# Seminar Notes: Designing a Minibinder Against RaiA

The target was the ribosome-associated translation inhibitor RaiA from Planctomycetota, possibly a single domain of it.

Target sequence: MEIVITAIHSEISSSVKSYARDKVSRLDKYFDKAKKTNVNIHAEPGNYDVELICNANHHTFTVNVHTKESVQEAIDLAVDKMSTQLKRSKGKLKGHKGKERRKKLAKDIKRVTQRLQKLEMVARKLEKEVGDDGFFNKYEEFFEAADEAK

Starting binder, the first current lead: SLARVKRFADILMREAEESPDGRLALLIFSRKVAERLMEALEAGEISDDDSEEMFELLDRAIEILERQ

The predicted pose of the binder on its target:
């Protein structure tokens, strides 16, 4: 993976550049196919900004972080956020190629629904034990959230 | 939202182990969530990662309900 480190409106030490290069290079180890990452760093006491622009899988991924603590913390946060974005994008690409994953999920959810239906007799016994007094009012919010889940 | 659904499921899982009211609530809640998840999957309205997370949640809930 090609890594380009740029100081934005500030000077950064060679140790900071080495830190950034080391951390950013680990993205290739976790995600395969990352081709190029640009690292833009602004570092002043109390004001640390890091931008990562990663070109992978015919897509451009951008993260921006700000912290008051240190430039190393900003780099760490940026790499963590980029890792998450690359992982999510890899899942979406596999979604287009992974009809098997989606078919398995649908099958597993149907199996779960059938298991719940087998509990119908348990449900009827519990309804008798619970009664109607206050139950649906107590759990109304929970059932509304479930009905509106997307 | 899915975050709200996850929080409510966690509450109901704890209550289901403590009372018949909680157990019945978890059962009703789980059936509703399973129906909505299937509809959202068929409509393409939910990500694969969110679907897997919701499936794992449902599997845990059903294990609790299957215990006597």
């Amino acid at each position: 993976m090609e890594i380009v480190i740029t100081a934005i409106h500030s000077e950064i030490s060679s140790s900071v550049k080495s830190y950034a290069r080391d951390k950013v290079s680990r993205l290739d180890k976790y995600f395969d196919k990352a081709k190029k990452t640009n690292v833009n760093i602004h570092a002043e006491p109390g004001n640390y900004d890091v931008e990562l622009i990663c070109n992978a899988n015919h897509h451009t991924f951008t993260v921006n972080v700000h912290t008051k603590e240190s430039v190393q913390e900003a780099i760490d946060l940026a790499v963590d956020k980029m890792s998450t974005q690359l992982k999510r994008s890899k899942g979406k690409l596999k979604g287009h190629k992974g009809k098997e994953r989606r078919k398995k999920l649908a099958k597993d959810i149907k199996r779960v629904t059938q298991r719940l239906q087998k509990l119908e007799m348990v449900a009827r016994k519990l309804e008798k034990e619970v009664g109607d007094d206050g139950f649906f009012n107590k759990y109304e919010e929970f059932f509304e959230a479930a009905d509106e889940a997307k | 939202s899915l975050a709200r659904v996850k929080r409510f499921a966690d509450i109901l899982m704890r209550e289901a182990e403590e009372s018949p009211d909680g157990r019945l609530a978890l059962l009703i809640f789980s059936r509703k969530v399973a129906e909505r998840l299937m509809e959202a999957l068929e409509a393409g309205e939910i990500s694969d990662d969110d679907s897997e997370e919701m499936f794992e949640l449902l599997d845990r809930a059903i294990e609790i309900l299957e215990r006597q």

Both the structures and the verdicts on binding here came from computation; nothing was measured at the bench.

## Candidate 1: G22Y

The first edit, G22Y, fell near the start of the binder's second helix. G22 has no side chain to offer, and it only grazed the target's Y139.

G22Y likely disfavored complex formation, so the starting design remained the current lead. In the model, Y22 did lie against the target's Y139 and F142. Elsewhere, though, the binder's L12 and E15 both lost their contacts with Y139, the latter a hydrogen bond. The bulky ring may have gained its own contacts at the expense of its neighbors'.

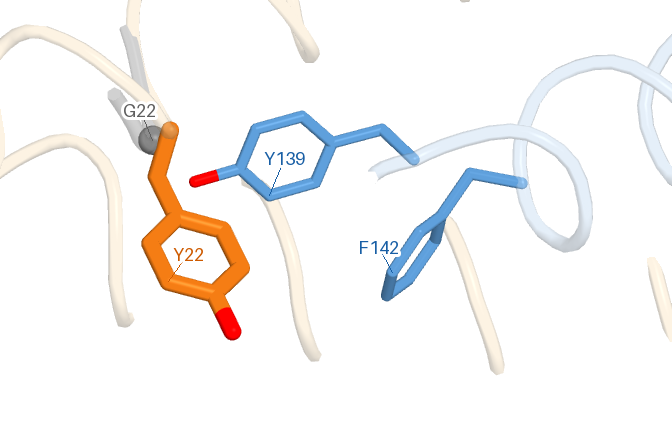
Close-up of G22Y, with the old side chain in gray, the new one in orange and the target's Y139 and F142 in blue. Here and below, any dashes link polar atoms that lie close in one sampled model; the discussion ignores those that don't recur across predictions.

## Candidate 2: A25D and R36Y

Two edits came together, both in the second helix. A25 was a small residue sitting among three target aromatics, F135, Y139 and F143. R36 lay against the target's D147 and its side chain hydrogen-bonded to that residue's backbone.

Adding A25D and R36Y to the binder should make binding much weaker, by the prediction, and the current lead stayed. Neither new side chain settled into a reliable position, so there were no new contacts to read. A negative charge suits an aromatic pocket poorly, and Y36 gave up a positive charge beside an acidic residue. Either could have done the damage; the pair cannot say which.

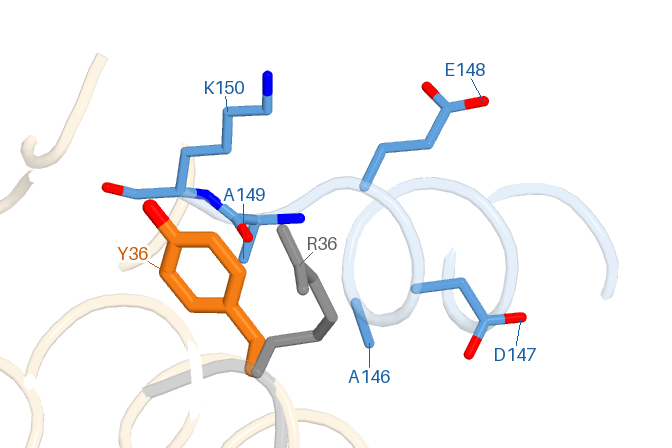
Close-up of R36Y, with the target's A146, D147, E148, A149 and K150.

## Candidate 3: F8M

The edit F8M was in the first helix, where F8 rested on the target's E141, F142 and A145.

In comparison to the current lead, the binder carrying F8M was predicted to show no change in affinity for the target, and it was not carried forward. M8 kept E141 and F142 but let go of A145. The binder also shifted as a whole: D21 formed a salt bridge with the target's K128, while R23 lost L126. Methionine is also large and greasy, which may be why the swap was tolerated.

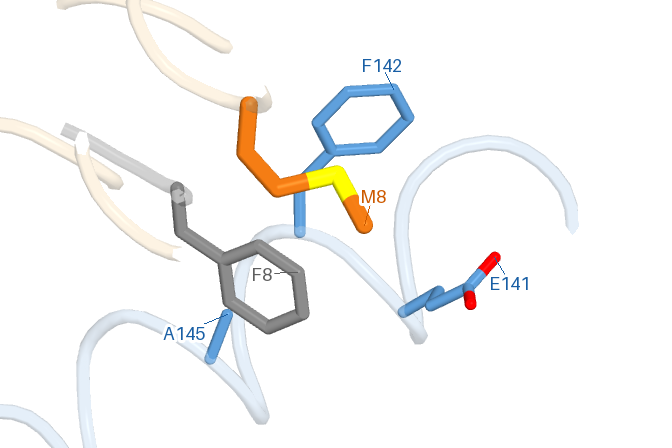
Close-up of F8M, with the target's E141, F142 and A145.

## Candidate 4: E45L

E45L changed a loop residue on the binder. E45 had no more than a marginal contact with the target's K150.

If E45L were made, binding of this binder to the target would probably be untouched, so the current lead stood. L45 found no lasting partner on the target. With so little contact before or after, there was little to gain or lose.

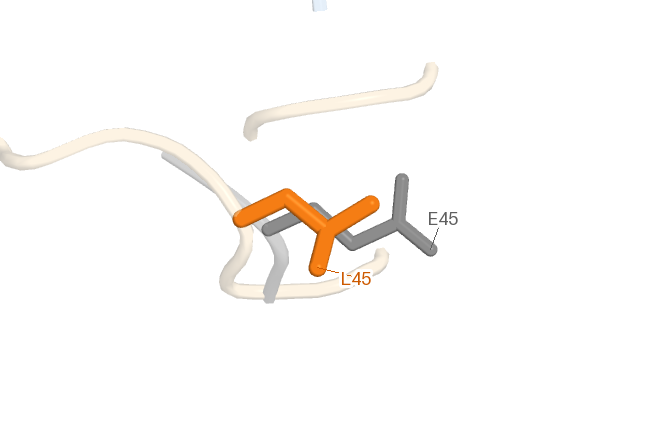
Close-up of E45L, where no target residue is near enough to be drawn.

## Candidate 5: D21V and L37H

This pair of edits was again in the second helix. D21 sat against the target's V130 and F135, and L37 against I109.

Under D21V and L37H, the interface with the target was predicted to become neither stronger nor weaker. The current lead did not change. V21 made no lasting contact, while H37 moved from I109 to the target's V112. The contacts don't explain the even result: the two edits may each have mattered little, or one may have offset the other.

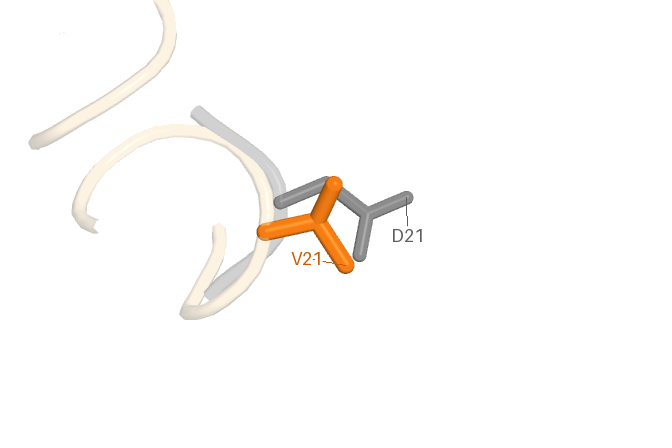
Close-up of D21V, where no target residue is near enough to be drawn.

## Candidate 6: E52F

The edit E52F was in the third helix. E52 paired its negative charge with the target's R101 and also touched L105.

E52F likely left complex formation unaffected, and the current lead was kept. F52 lost both partners and gained none. L24, over in the second helix, also lost L126 and V130, while R4 picked up a salt bridge with the target's E148. One inference is that the E52 salt bridge had been adding little to predicted binding.

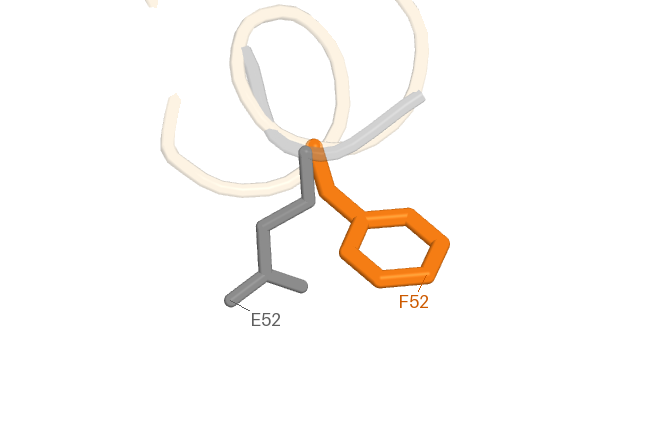
Close-up of E52F, where no target residue is near enough to be drawn.

## Candidate 7: E45Q

E45Q returned to the loop position whose glutamate barely met the target's K150. This time the charge was removed but the side chain stayed polar and similar in size.

Adding E45Q to the binder should make binding no different, according to the prediction, so the current lead held. Q45 had no steady contact with the target. Neither a greasy nor a neutral polar residue made a difference here, which suggests that this position sits at the margin of the interface.

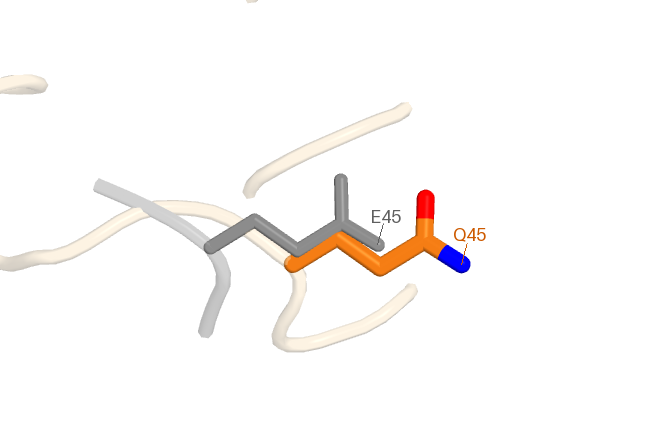
Close-up of E45Q, where no target residue is near enough to be drawn.

## Candidate 8: L58Y

L58Y placed a larger, aromatic side chain in the third helix. L58 had been lying against the target's V112.

In comparison to the current lead, the binder carrying L58Y was predicted to show a large loss of affinity for the target, and it was dropped. Y58 had no dependable position in the model, so its contacts cannot be described. The likeliest reason is size: the ring may simply have been too big for the space leucine filled.

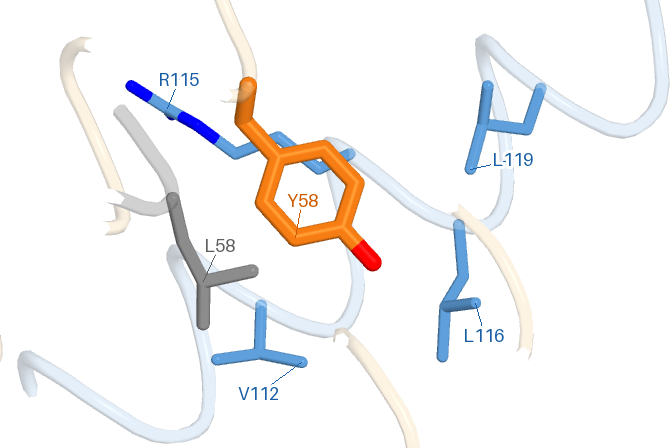
Close-up of L58Y, with the target's V112, R115, L116 and L119.

## Candidate 9: D21E and R31Q

Two edits in the second helix were made together. D21 touched the target's V130 and F135, and R31 lay against L116. D21E kept the negative charge on a longer side chain; R31Q replaced a positive charge with a neutral polar group.

If D21E and R31Q were made, binding of this binder to the target would probably be improved. The double variant became the current lead. E21 stayed on V130 and formed a salt bridge with the target's K138, while Q31 kept its contact with L116. The new charge pair is a plausible source of the gain, but the edits were never tested apart.

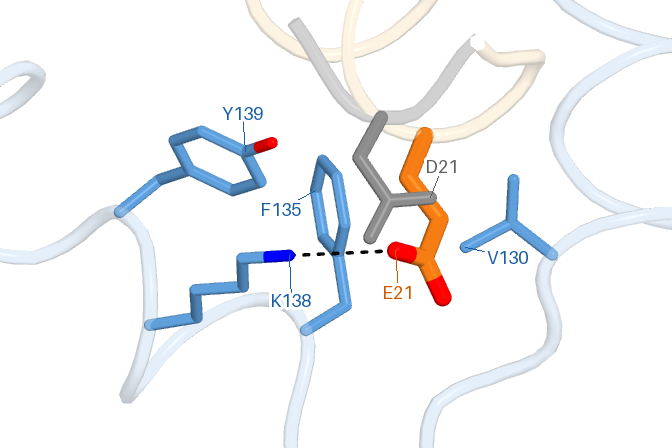
Close-up of D21E, with the target's V130, F135, K138 and Y139.

## Candidate 10: L65I

L65I was a subtle edit near the end of the third helix, exchanging one greasy side chain for another of the same size but different shape. L65 rested on the target's L119.

Under L65I, the interface with the target was predicted to become stronger, and the edit was carried forward into a new current lead. I65 kept the same partner, L119. Elsewhere, P20 gained contact with the target's E129 and E45 lost K150. The contacts alone do not account for the gain; isoleucine's shape may fit better against L119.

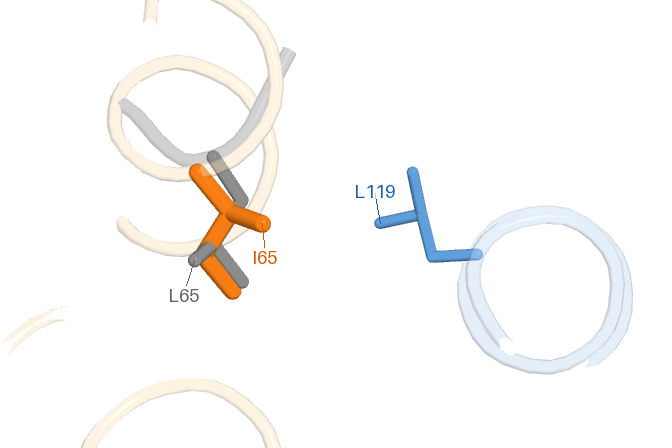
Close-up of L65I, with the target's L119.

## Candidate 11: F8D and D10A

Both edits were in the first helix. F8 still lay on the target's E141, F142 and A145, whereas D10 had no steady contact with the target.

F8D and D10A together likely disfavored complex formation, and strongly, so the current lead stayed. D8 held on to F142 only, and A10 touched nothing. The salt bridge between E21 and the target's K138 also disappeared. F8D put a negative charge where a greasy ring had been, close to the acidic E141, and that is the likelier culprit, though D10A came with it.

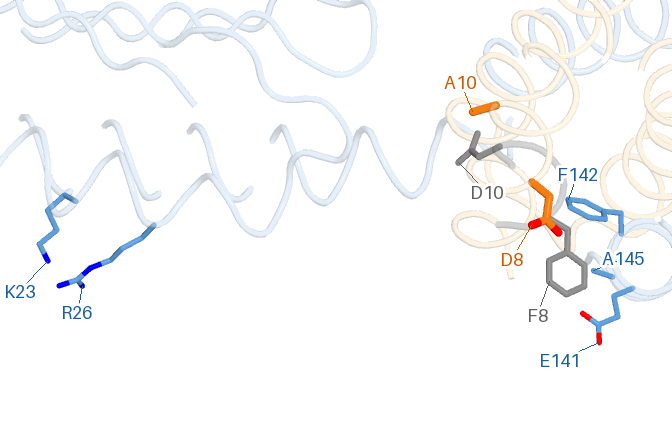
Close-up of F8D and D10A, with the target's K23, R26, E141, F142 and A145.

## Candidate 12: E21L

E21L revisited one of the residues introduced in Candidate 9. In the current lead, E21 touched the target's V130, F135 and Y139, and formed a salt bridge with K138.

Adding E21L to the binder should make binding much weaker, the prediction said, and the lead was unchanged. L21 still lay against all four of those target residues, but the salt bridge was gone. Since the greasy contacts survived, the missing charge opposite K138 is the likeliest reason.

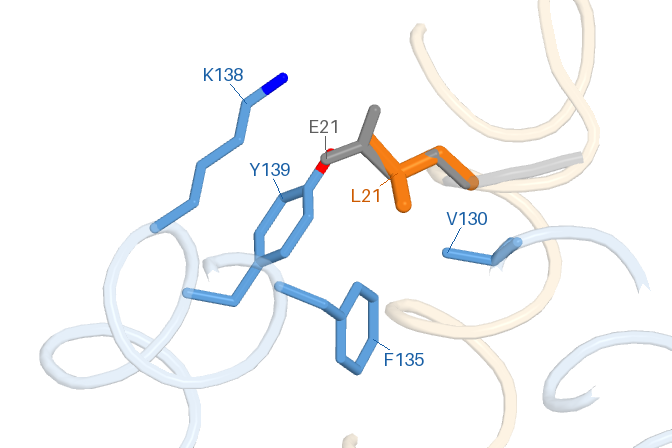
Close-up of E21L, with the target's V130, F135, K138 and Y139.

## Candidate 13: E53R

E53R reversed a charge in the third helix. E53 had no steady contact with the target.

In comparison to the current lead, the binder carrying E53R was predicted to show no change in affinity for the target, and the lead stayed as it was. R53 found no steady partner either. The position appears to lie outside the working interface.

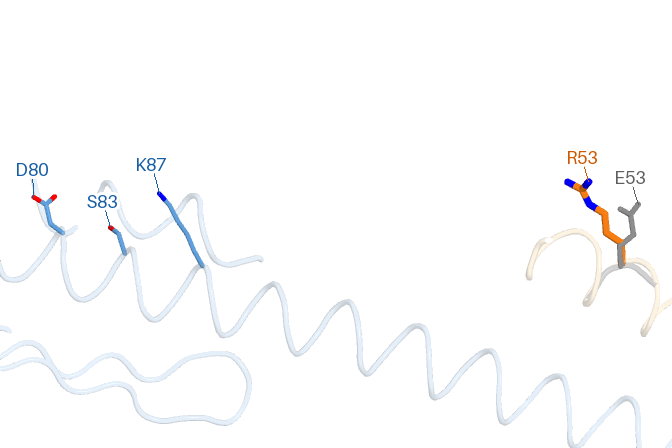
Close-up of E53R, with the target's D80, S83 and K87.

## Candidate 14: F55E

F55E replaced an aromatic ring in the third helix with a negative charge. F55 had been resting on the target's D108 and V112.

If F55E were made, binding of this binder to the target would probably be untouched, so it was not adopted. E55 kept both contacts and added a salt bridge with the target's R111. That new charge pair may have made up for the lost ring.

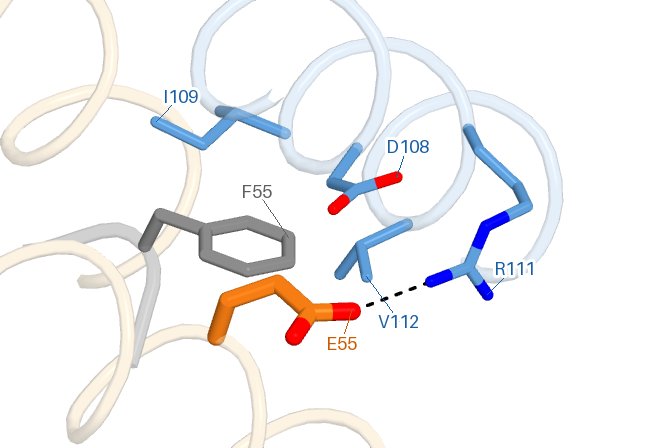
Close-up of F55E, with the target's D108, I109, R111 and V112.

## Candidate 15: R4K and I62E

These two edits sat in different helices. R4, in the first, formed a salt bridge with the target's E141 and touched A145. I62, in the third, lay against V112, R115 and L116.

Under R4K and I62E, the interface with the target was predicted to become much weaker, and the current lead survived. K4 kept A145 but lost the salt bridge. E62 paired with the target's R115 and K118, yet gave up V112 and L116, and the whole binder shifted. Losing greasy contact at position 62 may have cost more than the new charges returned, but the share owed to R4K is unknown.

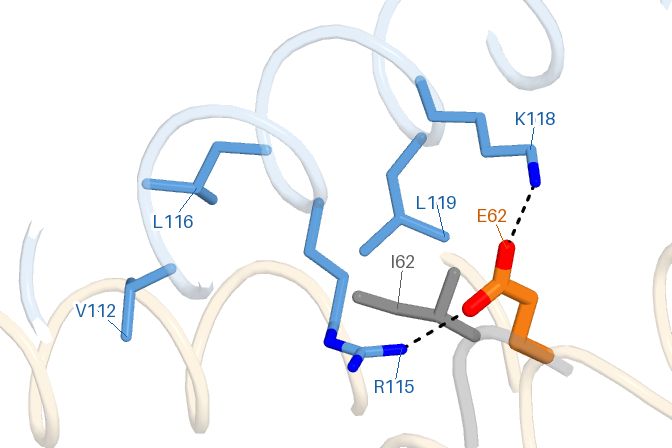
Close-up of I62E, with the target's V112, R115, L116, K118 and L119.

## Candidate 16: M38F

M38F put an aromatic ring in the second helix. M38 had been touching the target's I109 and K110.

M38F likely favored complex formation, and the variant became the current lead. F38 kept I109 and exchanged K110 for V112. Around it, L41 and F55 both gained contact with I109, and D48 formed a salt bridge with R101, although S30 and Q31 lost L116. The ring probably offered more greasy surface to this patch of the target.

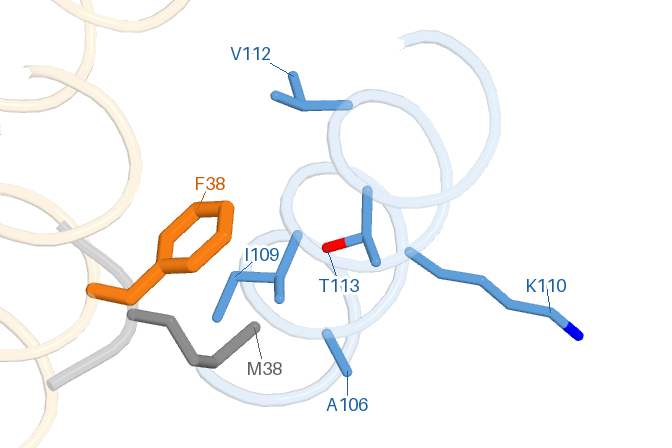
Close-up of M38F, with the target's A106, I109, K110, V112 and T113.

## The Design That Came Out Ahead

The last lead was the overall best, predicted to bind far better than the starting design. It carried D21E, R31Q, L65I and M38F.

Final binder: SLARVKRFADILMREAEESPEGRLALLIFSQKVAERLFEALEAGEISDDDSEEMFELLDRAIEIIERQ

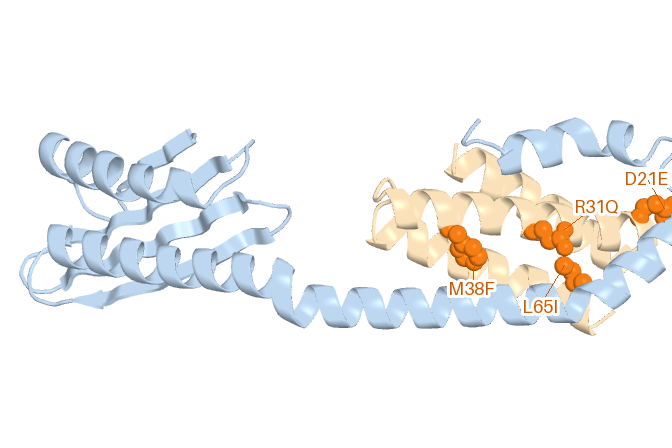
The whole final complex, with the target in pale blue, the binder in pale orange and the side chains that differ from the start as orange spheres.

## What This Target Wants from a Binder

The predictions favor a greasy core ringed by well-placed charges. In the first helix, position 8 wants a large greasy side chain against the target's F142: phenylalanine and methionine ranked alike, while aspartate, tested alongside D10A, came with a large loss. R4 faces E141 and is worth keeping, though it was only tested together with I62E.

In the second helix, position 21 favors glutamate, which can reach K138; leucine there was much worse. Position 38 favors phenylalanine against I109 and V112. Small residues look safest at positions 22 and 25, with the evidence at 25 clouded by R36Y.

In the third helix, leucine suits position 58 and isoleucine suits 65, next to V112 and L119 respectively. Position 62 probably wants to stay greasy. Position 55 is more forgiving, accepting either a ring or a glutamate that can pair with R111.

Positions 45, 52 and 53 tolerated every change tried, so they offer room for other needs. What to avoid is extra bulk where space is tight, and charge in greasy spots unless an opposite charge on the target can repay it.